The target is the molybdopterin synthase sulfur carrier subunit: MNVRYFAAARAAAGVDEERFELPAGSTVESLLAAVLDVERPGPPAGTPPLDRILARSSFLLNEVAVRDRTTVLAAGDVVDVLPPFAGG

The starting antibody Fv, with VH and VL each numbered sequentially: VH: QVQLVQSGAEVKKPGASVKVSCKASGYEFTFYLMNWMRQAPGQGLEWMGWIDPKDGETKYADKFQGRVTFTLDTSISTAYMELSRLRSDDTAVYYCARGRYISRKFKYWGQGTLVTVSS VL: DVVMTQSPLSLPVTLGQPASISCRSSQSLLDSDGNTLLHWYLQKPGQSPQLLIYKVSNRASGVPDRFSGSGSGTDFTLKISRVEAEDVGVYYCMQATHLPSTFGQGTKLEIK

Modelled complex:
Amino acid sequence: MNVRYFAAARAAAGVDEERFELPAGSTVESLLAAVLDVERPGPPAGTPPLDRILARSSFLLNEVAVRDRTTVLAAGDVVDVLPPFAGG
Amino acid sequence: QVQLVQSGAEVKKPGASVKVSCKASGYEFTFYLMNWMRQAPGQGLEWMGWIDPKDGETKYADKFQGRVTFTLDTSISTAYMELSRLRSDDTAVYYCARGRYISRKFKYWGQGTLVTVSS
Amino acid sequence: DVVMTQSPLSLPVTLGQPASISCRSSQSLLDSDGNTLLHWYLQKPGQSPQLLIYKVSNRASGVPDRFSGSGSGTDFTLKISRVEAEDVGVYYCMQATHLPSTFGQGTKLEIK
């Protein structure tokens, strides 16, 4: 599956998009754990760390809002990371 | 900066219990496992188990099952390890360490807490 | 439990010379997802352990490139291409593929 990062999440991740290979039955929550397991350069000055951003972000699964992070993912799924709009 | 700060050294008698705290800062507490290890004087490292701050799930190494309890206070980003029915061979430095879910590597460790059990 | 066996247990080295530490597991550390969760830590005197290498061969952030890891299955090696004074301490391998996670006995590196 692919993760697309927007706004502050893109700055903190250091990339626009990443591909992840996860076991069958993996959830949005499993995907977030994989995102945070990646070794990254520190975020740019003025950008919170990625885990801080993810804690406050909303997510789309194939352009549909995720209401429950236990939602099961499929191999071709696309997850969008949308930080909150407060202040940016 | 990620930081894990543990409570101070303890001296206990056999049969007592000890509770060690580990206060986390600099990261989202509920996104990582909290692991506990110990190291007896002059000996190697031993994994005791983990607690998941997201839901409170625990895993204990079989050796400690029934004597160790991991707990949390997420409002102050703090994990606790309680070991009961202490013996002299429980004398060790106890460490907390932040663990990743997938790789299970321990990048950030507390400073250690010496627990001495003397008869 | 998976037994992790390190060799040697004591490693005196001349400054600037290479060093090599072996770690052997009683079971394969390759999991069903293709990951090998074998990590290396250094515990300097009086300090907490610090992560050096994760997943066999990946250096942790801030670890000098004179440290390298290799191996597969049950046999793993940590190498230091040129030992420096700051490398003194006890090196541990750890497996996280199987529960409980288990450590090797440690290898004490010292300058002779």

All structures and binding effects here are computed rather than measured, so however plausible, they remain predictions.

The first mutant, VH K105R, greatly increases predicted affinity over the starting design. In CDR-H3, the lysine forms a salt bridge with target E39. Arginine keeps it, adds one to target D37 and hydrogen-bonds to that residue's backbone, probably because its broad guanidinium group can serve several acceptors at once. VH I102 and VL S61 also gain contacts, while VH R100 loses some packing. This mutant becomes the running best.

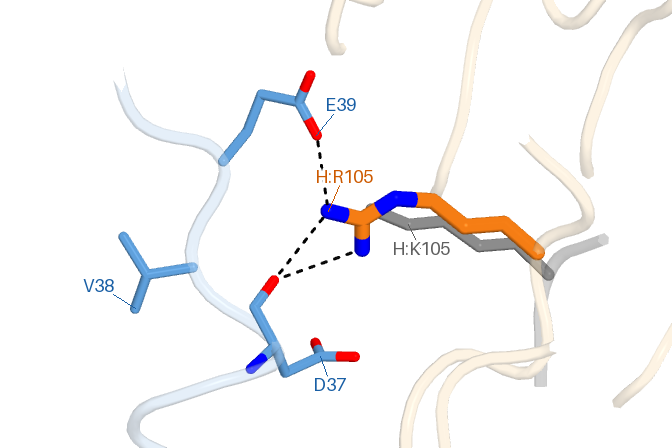
VH K105R beside target D37, V38 and E39, with the old side chain gray, the new one orange and target residues blue. Throughout, dashed lines are the polar contacts of just the one model drawn; some don't hold up in repeat predictions, and the text doesn't count them.

With VH S103D + VH R105Y, predicted affinity decreases sharply. The serine and arginine both hold target D37 in the running best, and the mutant has no reliably modelled pose. Placing an acid beside D37 while removing a positive charge plausibly suits this acidic patch poorly, though the two effects cannot be separated.

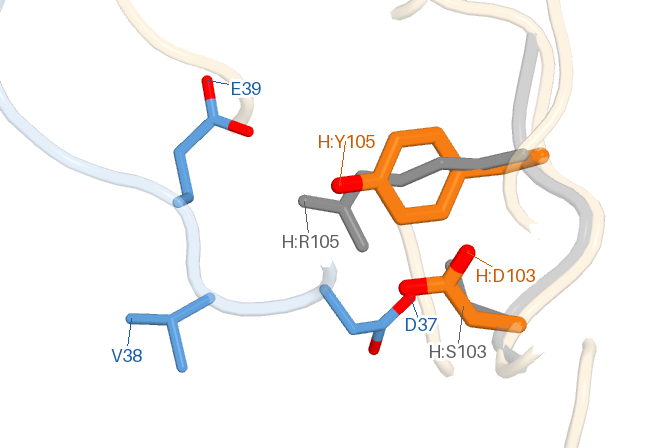
VH S103D + VH R105Y overlaid on the earlier pose, near target D37, V38 and E39.

VH R105S + VL S61R decreases predicted affinity. The short serine loses the arginine's salt bridges to target D37 and E39. In CDR-L2, the new arginine trades hydrogen bonds to E39 for packing against target E39 and P41 and a hydrogen bond to the backbone of target R40. These gains apparently fall short of the losses.

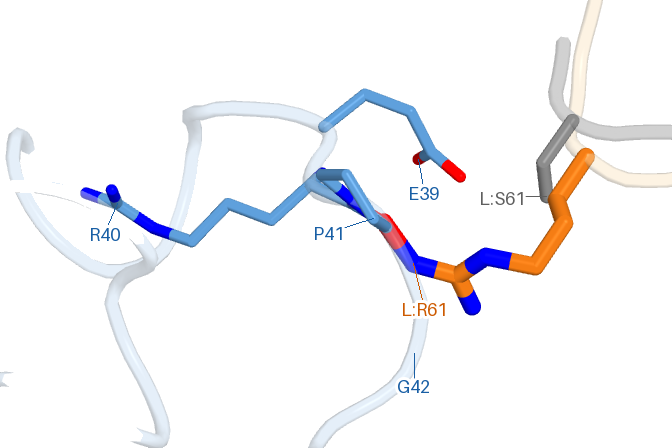
VL S61R with target E39, R40, P41 and G42.

Predicted affinity decreases steeply for VH F31V + VL D33R. The CDR-H1 phenylalanine rests against target L36, D51, L54 and A55, whereas valine reaches only L36. The CDR-L1 arginine makes closer contact with target P23 than the aspartate does. Lost aromatic packing is the likelier cause, but the charge reversal could contribute.

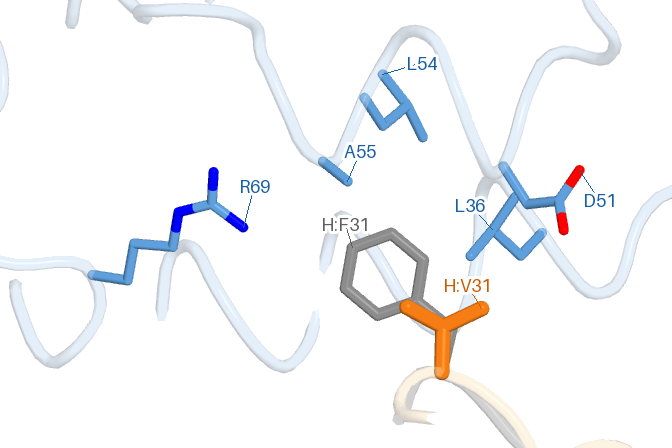
VH F31V among target L36, D51, L54, A55 and R69.

VH S103T brings a large decrease in predicted affinity. Serine hydrogen-bonds to target D37 through both its side chain and its backbone. Threonine keeps the side-chain bond and presses against D37, but the backbone bond disappears. Its extra methyl group may crowd a closely fitted part of CDR-H3.

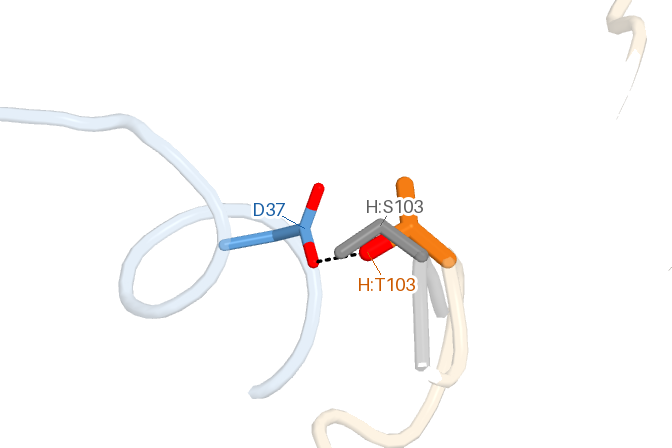
VH S103T next to target D37.

For VH R105Y + VL A60H, predicted affinity decreases greatly. The CDR-L2 alanine only grazes target E39, while the arginine pairs with both target D37 and E39. No dependable pose emerges for the mutant. Neutral tyrosine cannot replace those salt bridges, which makes it a reasonable suspect without clearing the histidine.

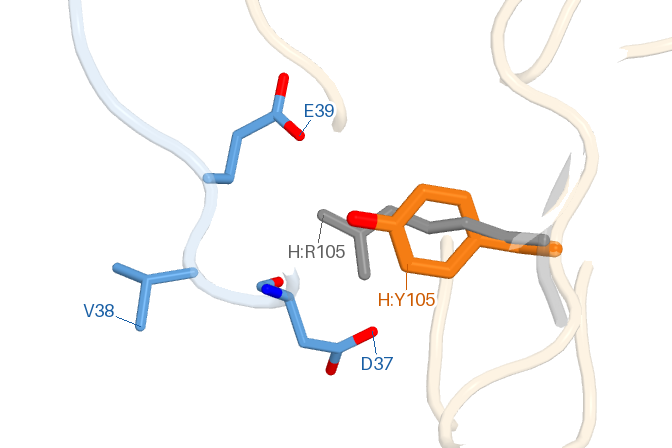
VH R105Y placed on the earlier pose, with target D37, V38 and E39.

VL D33N leaves predicted affinity essentially unchanged. Aspartate and asparagine both just brush target P23, suggesting that this negative charge contributes little. The running best still carries only VH K105R.

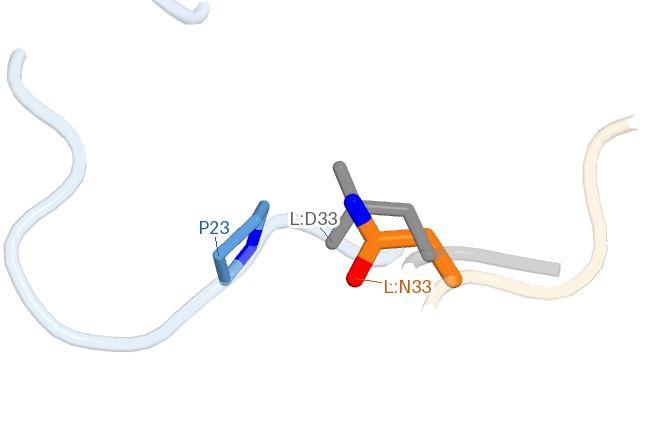
VL D33N beside target P23.

A large decrease in predicted affinity follows VH R100W + VL Y54R. In the running best, the CDR-H3 arginine hydrogen-bonds to the backbone of target L36 and forms a salt bridge with target E39, against which the framework tyrosine also lies. The mutant cannot be placed with confidence. An arginine added on VL does not appear to make up for dismantling this arrangement.

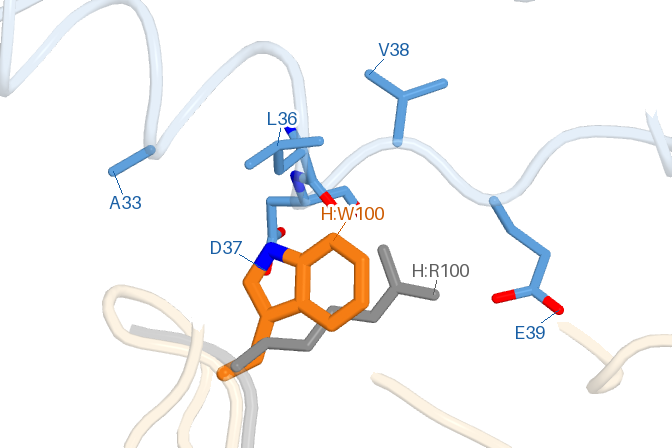
VH R100W overlaid on the earlier pose, with target A33 and L36 through E39.

VH R100H on its own sharply decreases predicted affinity, and its pose is uncertain. Histidine is shorter than arginine and mostly uncharged at neutral pH, so it probably cannot link the backbone of target L36 with the carboxylate of target E39. This position seems to need reach and charge together.

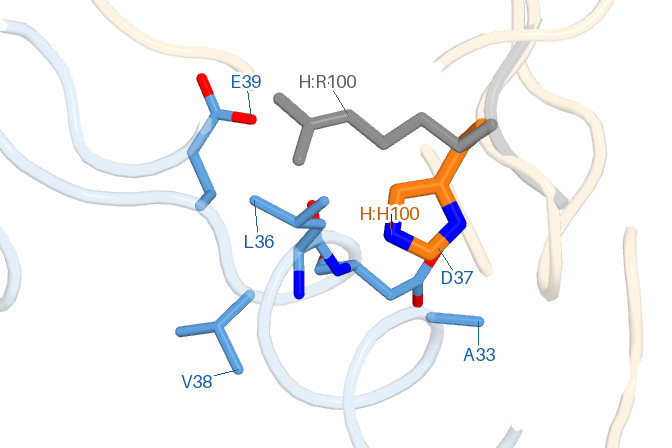
VH R100H set on the earlier pose, near target A33 and L36 through E39.

Predicted affinity holds about steady with VH Y27F. The CDR-H1 tyrosine hydrogen-bonds to target R52 through its backbone, while phenylalanine only skims target D51 and R52. The hydroxyl seems dispensable, though the contacts do not explain why losing the backbone bond costs so little. The running best keeps tyrosine.

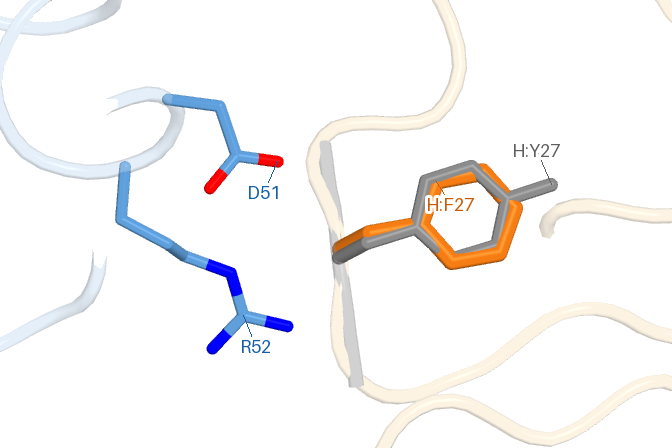
VH Y27F alongside target D51 and R52.

VH Y32Q decreases predicted affinity. This CDR-H1 tyrosine lies against target D51, but glutamine makes only glancing contact there and at target L36. VH R100 also loses its salt bridge to target E39, although it and VH K107 gain packing. The ring may both cover the target and help position CDR-H3.

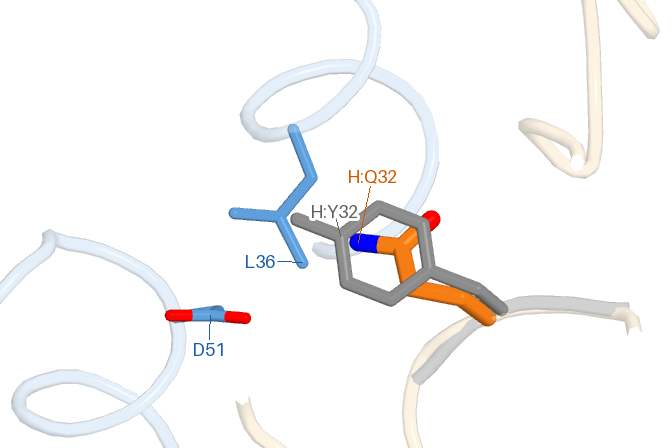
VH Y32Q with target L36 and D51.

VH G26E + VL S61G makes no appreciable difference to predicted affinity, and neither mutation is kept. The glutamate, like the glycine it replaces, hardly reaches target R52 and forms no salt bridge. On VL, glycine loses serine's side-chain hydrogen bond to target E39 but retains the backbone one, suggesting that this hydroxyl matters little.

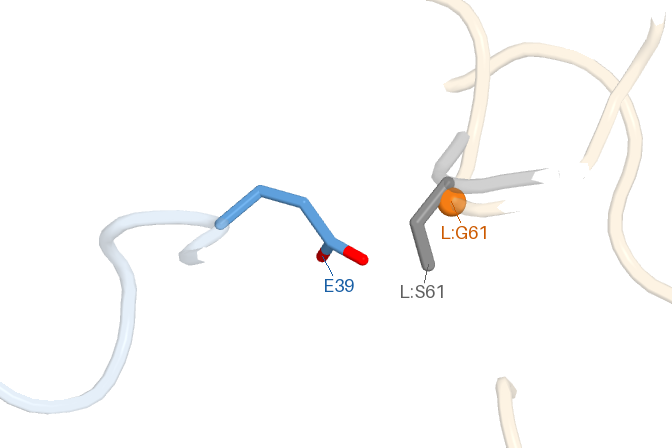
VL S61G next to target E39.

With VL D33E + VL A60L, predicted affinity increases. Both original side chains sit at the edge of contact, and their longer replacements close the gap: glutamate settles against target P23 and leucine against target E39. VH R105 also gains packing with E39, while VL S61 loses its hydrogen bonds there. Better coverage plausibly explains the gain, though neither mutation can be credited alone. Both join the running best.

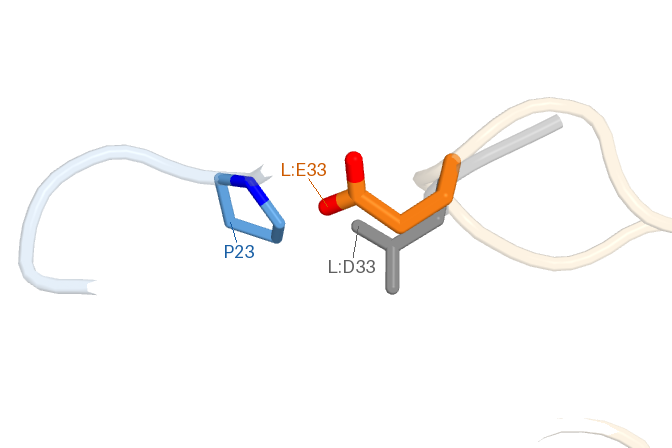
VL D33E beside target P23.

VH K54R + VH R100H greatly decreases predicted affinity against this new running best. The CDR-H2 lysine has packing and a salt bridge with target E29, whereas arginine finds no stable contact. Histidine gives up the bonds from VH R100 to the backbone of target L36 and D37, along with the salt bridge to target E39. Since VH R100H is damaging alone, the cost of VH K54R remains unclear.

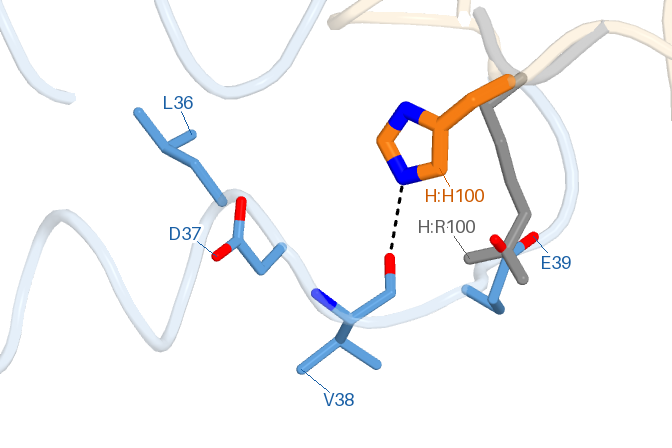
VH R100H near target L36 through E39, with the earlier binder overlaid on the mutant's pose.

Predicted affinity increases with VH Y101K + VH I102V. Tyrosine and lysine alike make only faint contact with target A33. Valine keeps isoleucine's packing against target A33 and D37 but not A34, and VH R100 loses its hydrogen bond to the D37 backbone. These contacts do not explain the gain, although extra positive charge near an acidic surface might help. Both mutations are carried forward.

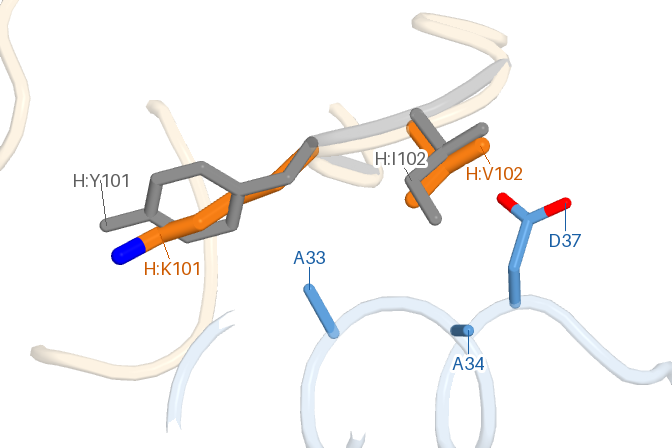
VH Y101K + VH I102V with target A33, A34 and D37.

VH Y27W + VH E28N produces a steep decrease in predicted affinity. Tryptophan loses the tyrosine's backbone hydrogen bond to target R52. Asparagine preserves glutamate's contacts with target D51, but not its salt bridge to R52 or its packing against R52 and target A55. The missing charge pair is a likely cause, and the bulkier ring may add to it.

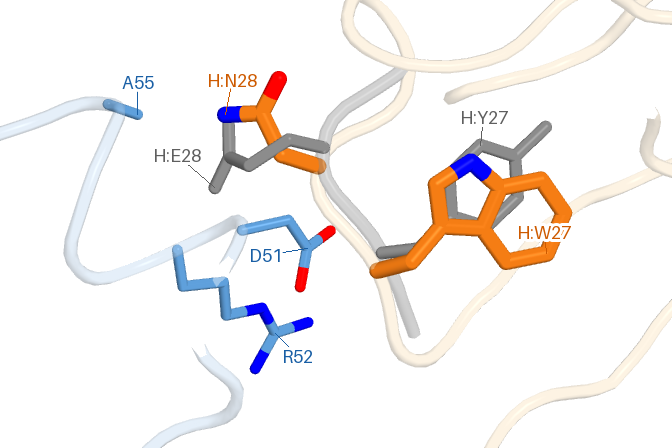
VH Y27W + VH E28N near target D51, R52 and A55.

For VH E28K, predicted affinity decreases sharply. The glutamate pairs with target R52, and lysine would put a positive charge opposite that arginine. Repulsion is a natural inference, though there is no trustworthy pose of the mutant to check it against.

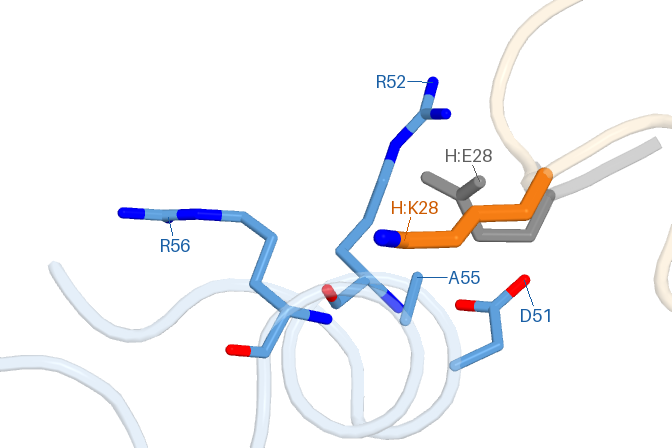
VH E28K overlaid on the earlier pose, with target D51, R52, A55 and R56.

The best design overall carries VH Y101K + VH I102V + VH K105R + VL D33E + VL A60L. Its interface is modelled with confidence, and its predicted affinity is far above that of the starting design.

Its sequence: VH: QVQLVQSGAEVKKPGASVKVSCKASGYEFTFYLMNWMRQAPGQGLEWMGWIDPKDGETKYADKFQGRVTFTLDTSISTAYMELSRLRSDDTAVYYCARGRKVSRRFKYWGQGTLVTVSS VL: DVVMTQSPLSLPVTLGQPASISCRSSQSLLDSEGNTLLHWYLQKPGQSPQLLIYKVSNRLSGVPDRFSGSGSGTDFTLKISRVEAEDVGVYYCMQATHLPSTFGQGTKLEIK

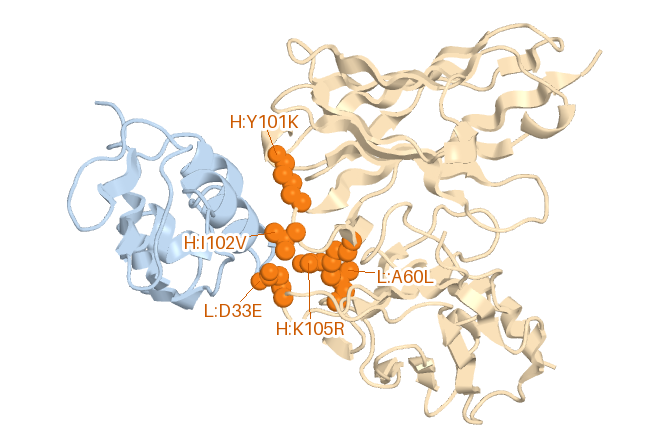
The whole final complex, with the target pale blue, the binder pale orange and side chains that differ from the start as orange spheres.

The predictions favor a binder that meets target D37 and E39 with long, positively charged side chains that also hydrogen-bond to the target's backbone. That means arginine at VH 100 and VH 105, with a small serine at VH 103. VH K107 and VL Y54 also contact E39, and VH K54 pairs with target E29, though none is tested alone. Around target D51 to A55, the preference is for glutamate at VH 28, facing target R52, and aromatic rings at VH 32 and probably VH 31.

Further predicted gains come in pairs: glutamate at VL 33 with leucine at VL 60, and lysine at VH 101 with valine at VH 102. The predictions argue against replacing either VH R100 or VH R105, putting a branched or acidic residue at VH 103, removing the rings at VH 31 and VH 32, or giving up the negative charge at VH 28.